# Reshaping an antibody against a Pantoea DUF2594 protein

The starting design was a 226-residue antibody Fv, modelled against a largely helical surface of a DUF2594 domain-containing protein from Pantoea. All structures and binding outcomes here were computed, not measured.

Target: MTSMDKGLVSTEKAEDPDEIHAAIGEIASLLLKAGKPLELAGLSTMLTQQAEQTADASLQKNYRDAARFVAEKIGS

Starting design: VH: QVQLVQSGAEVKKPGASVKVSCKAFGYAFTTKSKHWVRQAPGQGLEWVGWINFKFDIDNYAQKFQGRVTMTRDTSISTAYMELSRLRSDDTAVYYCARIKVPGRLRTIWGQGTMVTVSS VL: DIQMTQSPSSVSASVGDRVTIACRASESIRKSLNWYQQRPGKAPQLLIYAASKLQSGVPSRFSGSGSGTDFTLTINSLQPEDFATYYCQQQYGFTQTFGGGTKLEIK

Predicted structure:
């Protein structure tokens, strides 16, 4: 589903995978801004560390899920 | 026992730079982020920025962009904050901290470093 | 940067009173909001994390609530040791900005 699905009303709110993608994009942007290599292992490690510094439980889970998502791509 | 020990007080003139150190004891903190927070006399807490030890990546509050540089030396478990082009309103106590949540007893503050900028 | 607006800037109260301190974020931070207590000459100490969770060793007279942009710290039945300055802090994303503080003074 795109963010342009106007007028749709969900009776059960699905988890928004865009939050996982946003977390990955934030970390990737930090790496690129710093001139560091954009590598899956580094990305996964930083996402895990960000979860340790995030007070909100759902956001912690989102960072951990994003880290796992990236880690599963290592060696693919 | 985990402890953050900062360098001693500094007196600087306007236009100079200051570099404050923050050494971690007890555990190796080479993979942890360090935050810098300052407090001007009689004023509130102001977040300056943080550095990730593992990747040497930093992020600063917008008002400090271009004047602050945070670095680290993982071999001696030490973080640094350098603030350039000092002016009188940079006079403050500068704290380093390991801020972790839900790290209850894990939030650790250094003792603070007074930086005085006087004309 | 996410701006944190704290009110009031000061409160005058008596031992035994209930005090409520407000904190507003410039955008949603979910529950990524901490409360700190700072006594003069000391480093800040964590009271509440994740908007409402009590840090170990903090008396139950302290409570926090809120989500999104609006948060409160409540101190029930003030004690003499509670007269200090209180700060909210957002811990959302990579910046960790503080509110301006609320100084709680004895009446």
């Amino acid at each position: 589903m795109t963010s342009m699905d106007k007028g749709l009303v969900s009776t059960e709110k699905a988890e928004d995978p865009d939050e996982i993608h946003a977390a990955i994009g934030e970390i990737a942007s930090l790496l690129l801004k710093a001139g560091k290599p954009l590598e899956l292992a580094g990305l996964s490690t930083m996402l895990t560390q960000q979860a340790e510094q995030t007070a909100d439980a759902s956001l912690q889970k989102n960072y951990r899920d994003a880290a796992r998502f990236v880690a599963e791509k290592i060696g693919s | 026992q985990v402890q953050l020990v900062q360098s001693g007080a500094e007196v600087k003139k306007p236009g100079a730079s200051v570099k404050v150190s923050c050494k971690a004891f007890g555990y190796a903190f080479t993979t942890k982020s360090k935050h810098w927070v300052r407090q001007a006399p009689g004023q509130g807490l102001e977040w300056v920025g943080w550095i990730n030890f593992k990747f040497d990546i930093d992020n600063y509050a917008q008002k400090f962009q271009g004047r602050v540089t945070m670095t680290r030396d993982t071999s001696i478990s030490t973080a640094y904050m350098e603030l350039s082009r000092l002016r009188s309103d940079d006079t403050a106590v500068y704290y380093c901290a390991r801020i972790k949540v839900p790290g209850r007893l894990r939030t650790i503050w250094g003792q603070g470093t007074m930086v005085t900028v006087s004309s | 940067d996410i701006q944190m607006t704290q009110s009031p800037s000061s409160v005058s109260a008596s031992v035994g009173d209930r005090v409520t301190i407000a904190c507003r974020a410039s955008e949603s931070i979910r529950k990524s909001l901490n409360w700190y207590q700072q006594r003069p000459g000391k480093a800040p100490q964590l009271l509440i994390y994740a908007a409402s969770k009590l840090q170990s060793g903090v008396p139950s007279r302290f409570s926090g609530s809120g989500s999104g942009t609006d948060f409160t710290l409540t101190i029930n039945s003030l004690q003499p040791e509670d007269f200090a300055t209180y700060y909210c802090q957002q811990q959302y994303g990579f910046t960790q900005t503080f509110g301006g503080g609320t100084k709680l003074e004895i009446k």

Binder residues carry H: or L: for the heavy or light chain, target residues have no prefix, and numbering is sequential along each chain.

In CDR-H2, H:F55 lay against G42, T45 and M46, while H:I57 nestled among L31, A34, K36 and M46. H:K32 and H:K100 formed salt bridges with E52. On the light chain, L:R30 paired with E19, and L:F94 covered E26, I27, L30 and Q50. This was the first working design.

## Trial 1

With H:I57Y + H:P102H + L:N34L, the predicted result was weaker binding. No reliable pose emerged. Tyrosine may have been too bulky for isoleucine's niche around L31 and M46, though the other substitutions could also have hurt.

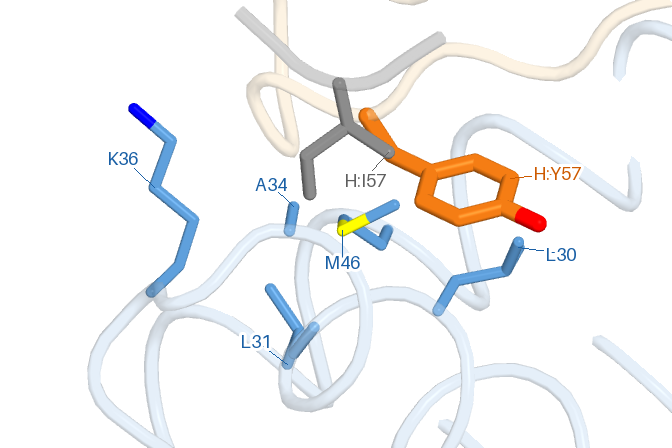
H:I57Y overlaid on the earlier pose near L31, A34 and M46, with the old side chain gray, the new one orange and target residues blue. These views use one predicted model apiece and draw its polar contacts as dashes; the discussion ignores those that don't recur across predictions.

## Trial 2

Adding H:F55T + L:K31E + L:S32N was expected to weaken binding. The variant could not be placed with confidence. Threonine removed the ring covering G42, T45 and M46, and L:K31E put an acid where the backbone had bonded to D56, possibly causing repulsion.

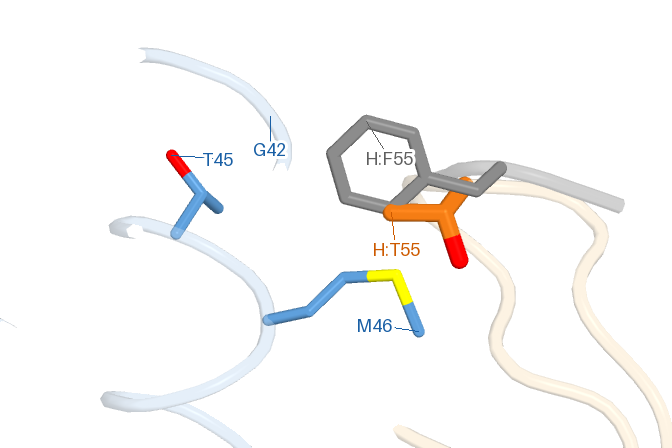
H:F55T overlaid on the earlier pose beside G42, T45 and M46.

## Trial 3

The H:K54E + H:I57V + L:F94L variant was predicted to bind far more tightly than the working design. Where lysine had leaned on T45, H:E54 hydrogen-bonded to Q49. The smaller H:V57 kept L31, A34 and M46 but released K36, which formed a salt bridge with H:D56 and lost its bond to the H:F55 backbone.

L:L94 retained E26 and L30, and H:W50 and H:N59 also settled against L30. Trimming two hydrophobic side chains may have let the loops seat better, although no substitution was tested separately. All three were carried forward.

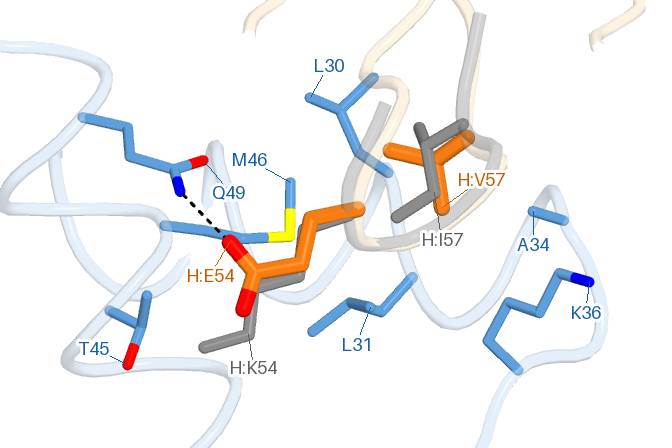
H:I57V and H:K54E with L31, A34, K36, T45, M46 and Q49.

## Trial 4

With H:F55D + H:D56G + H:V101S, the computed result was a large loss of binding. The pose changed. H:D55 offered a hydrogen bond to T45 in place of aromatic packing, and the K36 salt bridge vanished. H:S101 kept the backbone bond to E52 but lost valine's contact with Q53, T54 and A55. Polar bonds apparently could not replace the buried surface.

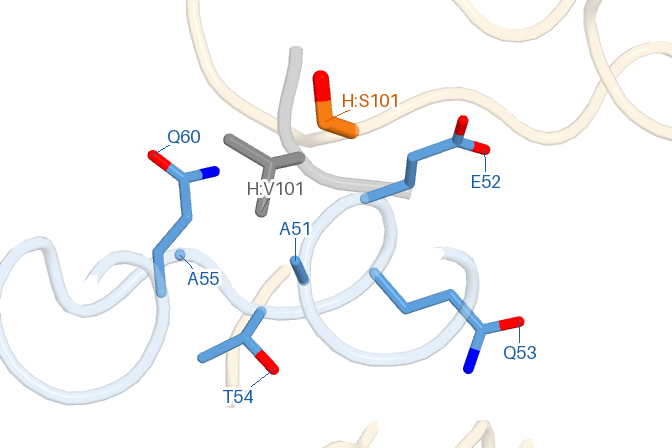
H:V101S beside E52, Q53, T54 and A55.

## Trial 5

Adding H:D56P + H:I99L + H:V101L was expected to make binding much weaker. Without a dependable pose, the cause stayed uncertain. Proline removed the charge facing K36 and may have strained CDR-H2, while leucine may have fitted poorly in valine's place against Q53 and A55.

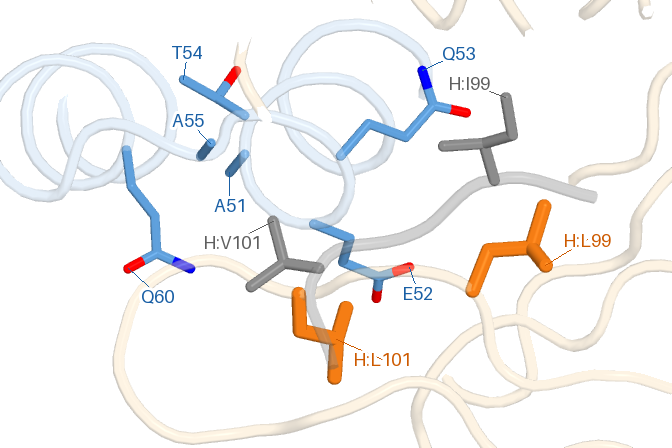
H:V101L and H:I99L with E52, Q53, T54 and A55.

## Trial 6

The H:N59F + L:N34I + L:A50L variant was predicted to bind far less tightly. Its placement was unresolved. Phenylalanine could not reproduce asparagine's hydrogen bond to K33, and leucine may have crowded A55, where the small L:A50 had rested.

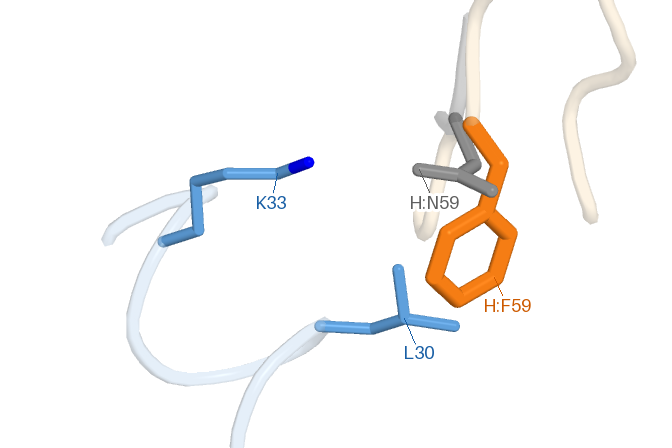
H:N59F overlaid on the earlier pose near L30 and K33.

## Trial 7

With H:S33Q + H:N52L + H:F55S, predicted binding fell sharply. H:Q33 gained a bond to Q50 and H:L52 reached M46, but Q49 lost its hydrogen bonds to both H:N52 and H:E54. H:S55 only grazed the target. The new contacts seemed a poor exchange for the ring and the Q49 bonds.

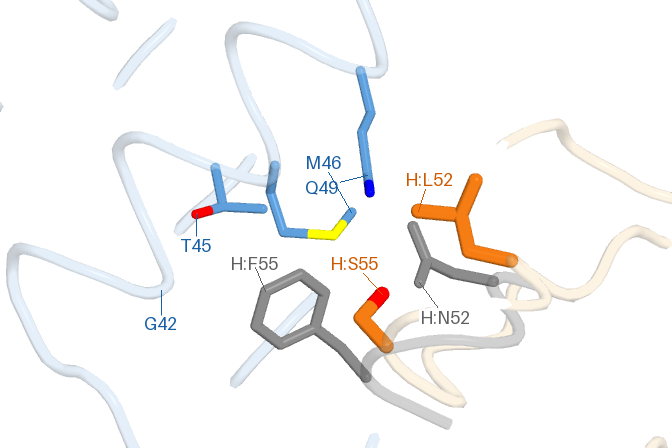
H:F55S and H:N52L with G42, T45, M46 and Q49.

## Trial 8

Adding H:W50H + H:E54S + L:G93F was expected to weaken binding greatly. Modelling gave no trustworthy pose. The substitutions shrank the ring against L30 and Q53 and removed the glutamate bonded to Q49. They also added bulk at a glycine whose backbone had bonded to Q50, perhaps blocking that close approach.

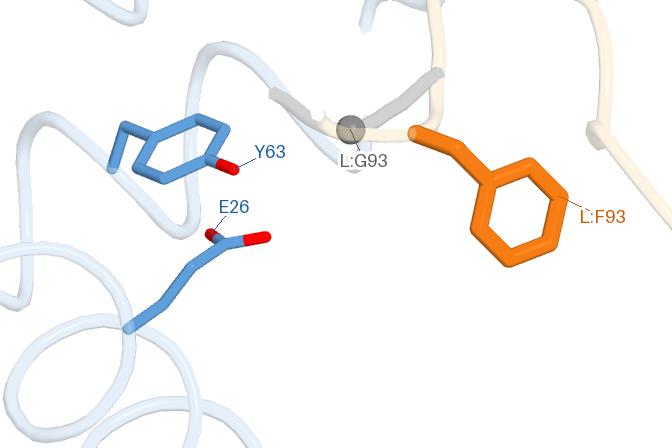
L:G93F overlaid on the earlier pose near E26 and Y63.

## Trial 9

The H:N59T + H:I99E + L:G93I variant was predicted to bind much less tightly. H:T59 stayed against L30 but dropped the K33 hydrogen bond, and L:I93 lost the backbone bond to Q50, again suggesting a need for glycine. H:E99 pressed against Q53, while the bond from H:H35 to Q53 and the salt bridge from H:K32 to E52 disappeared.

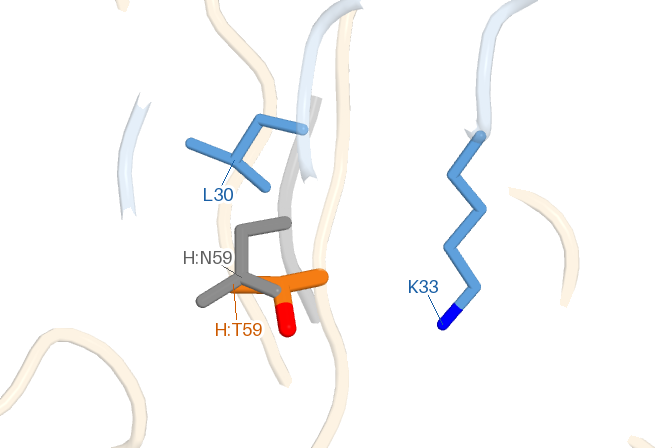
H:N59T beside L30 and K33.

## Trial 10

With H:D56G + H:K100F + L:Q91A, predicted binding was essentially unchanged. H:G56 and H:F100 gave up salt bridges to K36 and E52, though the phenylalanine still lay against E52. A new backbone bond from L:A91 to T54 may have helped compensate. The working design stayed as it was.

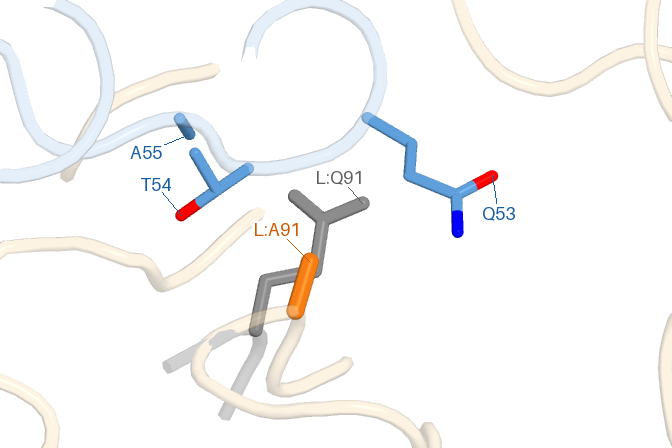
L:Q91A with Q53, T54 and A55.

## Trial 11

Adding H:K32S + H:S33N + L:Q96Y was expected to make binding tighter. H:N33 hydrogen-bonded to Q53, which the shorter serine had only brushed. H:S32 made no lasting contact, and L:Y96, like the glutamine before it, merely skimmed Q53.

Nearby, H:R104 replaced H:K32 and H:K100 as the salt-bridge partner of E52, and H:P102 met A55. Q53 lost its bond to H:H35, but its backbone gained one from L:Q91. This rearranged polar network plausibly explained the gain, and all three substitutions joined the working design.

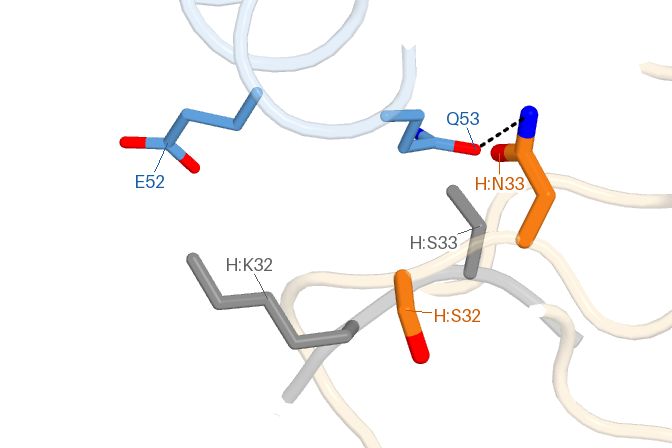
H:S33N and H:K32S beside E52 and Q53.

## Trial 12

The H:K100F + H:G103K + L:R30K variant was predicted to bind about as tightly as the working design. L:K30 preserved the E19 salt bridge but lacked arginine's contacts with D56 and S58, and H:K103 found no stable partner. H:F100 gained packing against Q53, perhaps offsetting losses that included the bridge from H:R104 to E52. The substitutions were not kept.

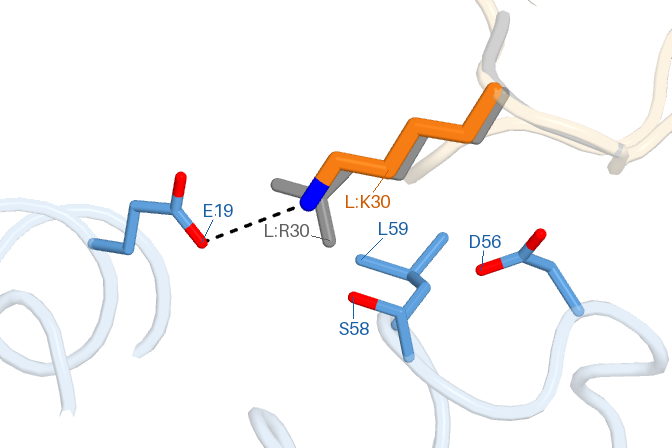
L:R30K with E19, D56, S58 and L59.

## Trial 13

With H:V57T + L:S32D + L:Y49N, the computed result was far weaker binding. H:T57 touched L30 and L31 but lost A34 and M46, suggesting that a hydroxyl suited this greasy patch poorly. L:D32 bonded to the backbone of A55 and D56, yet L:A50 and L:K31 lost their hold on those residues. L:N49 gave up tyrosine's faint contact with A55.

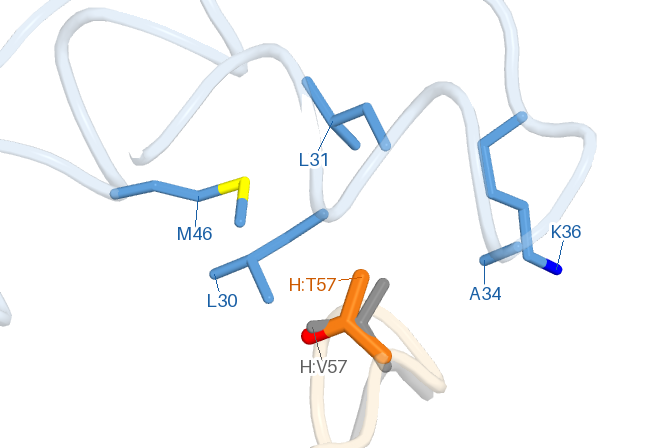
H:V57T among L30, L31, A34, K36 and M46.

## Trial 14

Adding H:F55E + H:V57Q + H:D58M was expected to weaken binding severely. The binder adopted a different pose, with H:E55 and H:Q57 scarcely reaching T45 and H:M58 just brushing K36. Making both hydrophobic contacts around M46 polar probably removed an anchor.

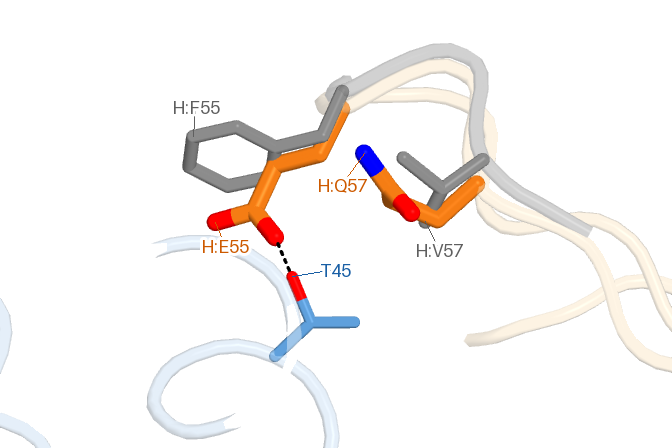
H:F55E and H:V57Q near T45, with the old binder overlaid on the new pose.

## Trial 15

The H:D56G + H:P102S + L:K31N variant was predicted to bind less tightly. H:S102 traded proline's packing against Q53 and A55 for hydrogen bonds to Q60 and the E52 backbone, while L:N31 still engaged D56. The K36 and E52 salt bridges both went. Each had been lost before without net harm, so the combined losses may have mattered.

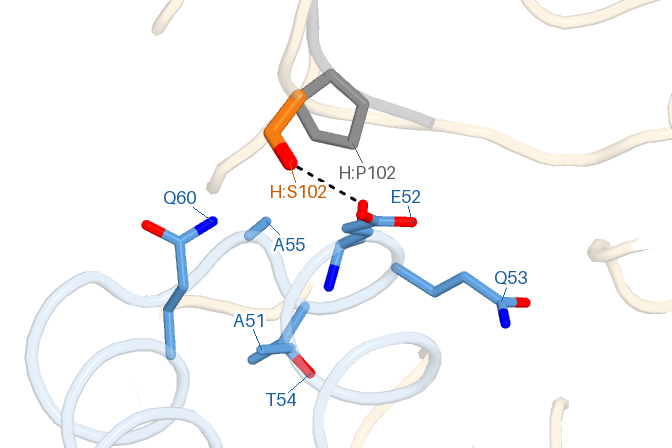
H:P102S with E52, Q53, A55 and Q60.

## What this target wants

The best design came from trial 11 and carried H:K32S + H:S33N + H:K54E + H:I57V + L:F94L + L:Q96Y. It was predicted to bind far better than the start, with moderate confidence in its modelled interface.

Final design: VH: QVQLVQSGAEVKKPGASVKVSCKAFGYAFTTSNKHWVRQAPGQGLEWVGWINFEFDVDNYAQKFQGRVTMTRDTSISTAYMELSRLRSDDTAVYYCARIKVPGRLRTIWGQGTMVTVSS VL: DIQMTQSPSSVSASVGDRVTIACRASESIRKSLNWYQQRPGKAPQLLIYAASKLQSGVPSRFSGSGSGTDFTLTINSLQPEDFATYYCQQQYGLTYTFGGGTKLEIK

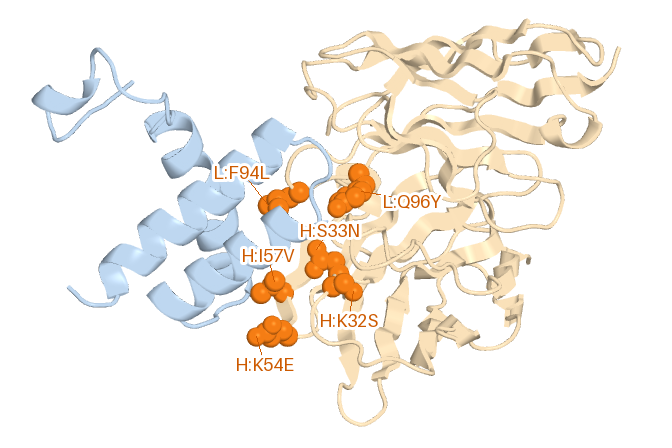
The final complex, with the target pale blue, the binder pale orange and side chains that differ from the start as orange spheres.

Because substitutions always came in threes, the preferences of single positions remained inferences. The predictions favored a hydrophobic CDR-H2 anchor, with aromatic H:F55 over G42, T45 and M46, and compact H:V57 against L31, A34 and M46. Beside it, H:W50 and L:L94 covered L30.

They also favored hydrogen-bond partners for the target's glutamines: H:N52 and H:E54 for Q49, H:N33 for Q53, and the L:G93 backbone for Q50. H:V101, H:P102 and L:A50 supplied small nonpolar surfaces around Q53 and A55. Complementary charges faced E19, K36 and E52, although the bridges to the last two appeared individually dispensable. The changes to avoid, by these predictions, were polar replacements for H:F55 or H:V57, and extra bulk at H:V57 or L:G93.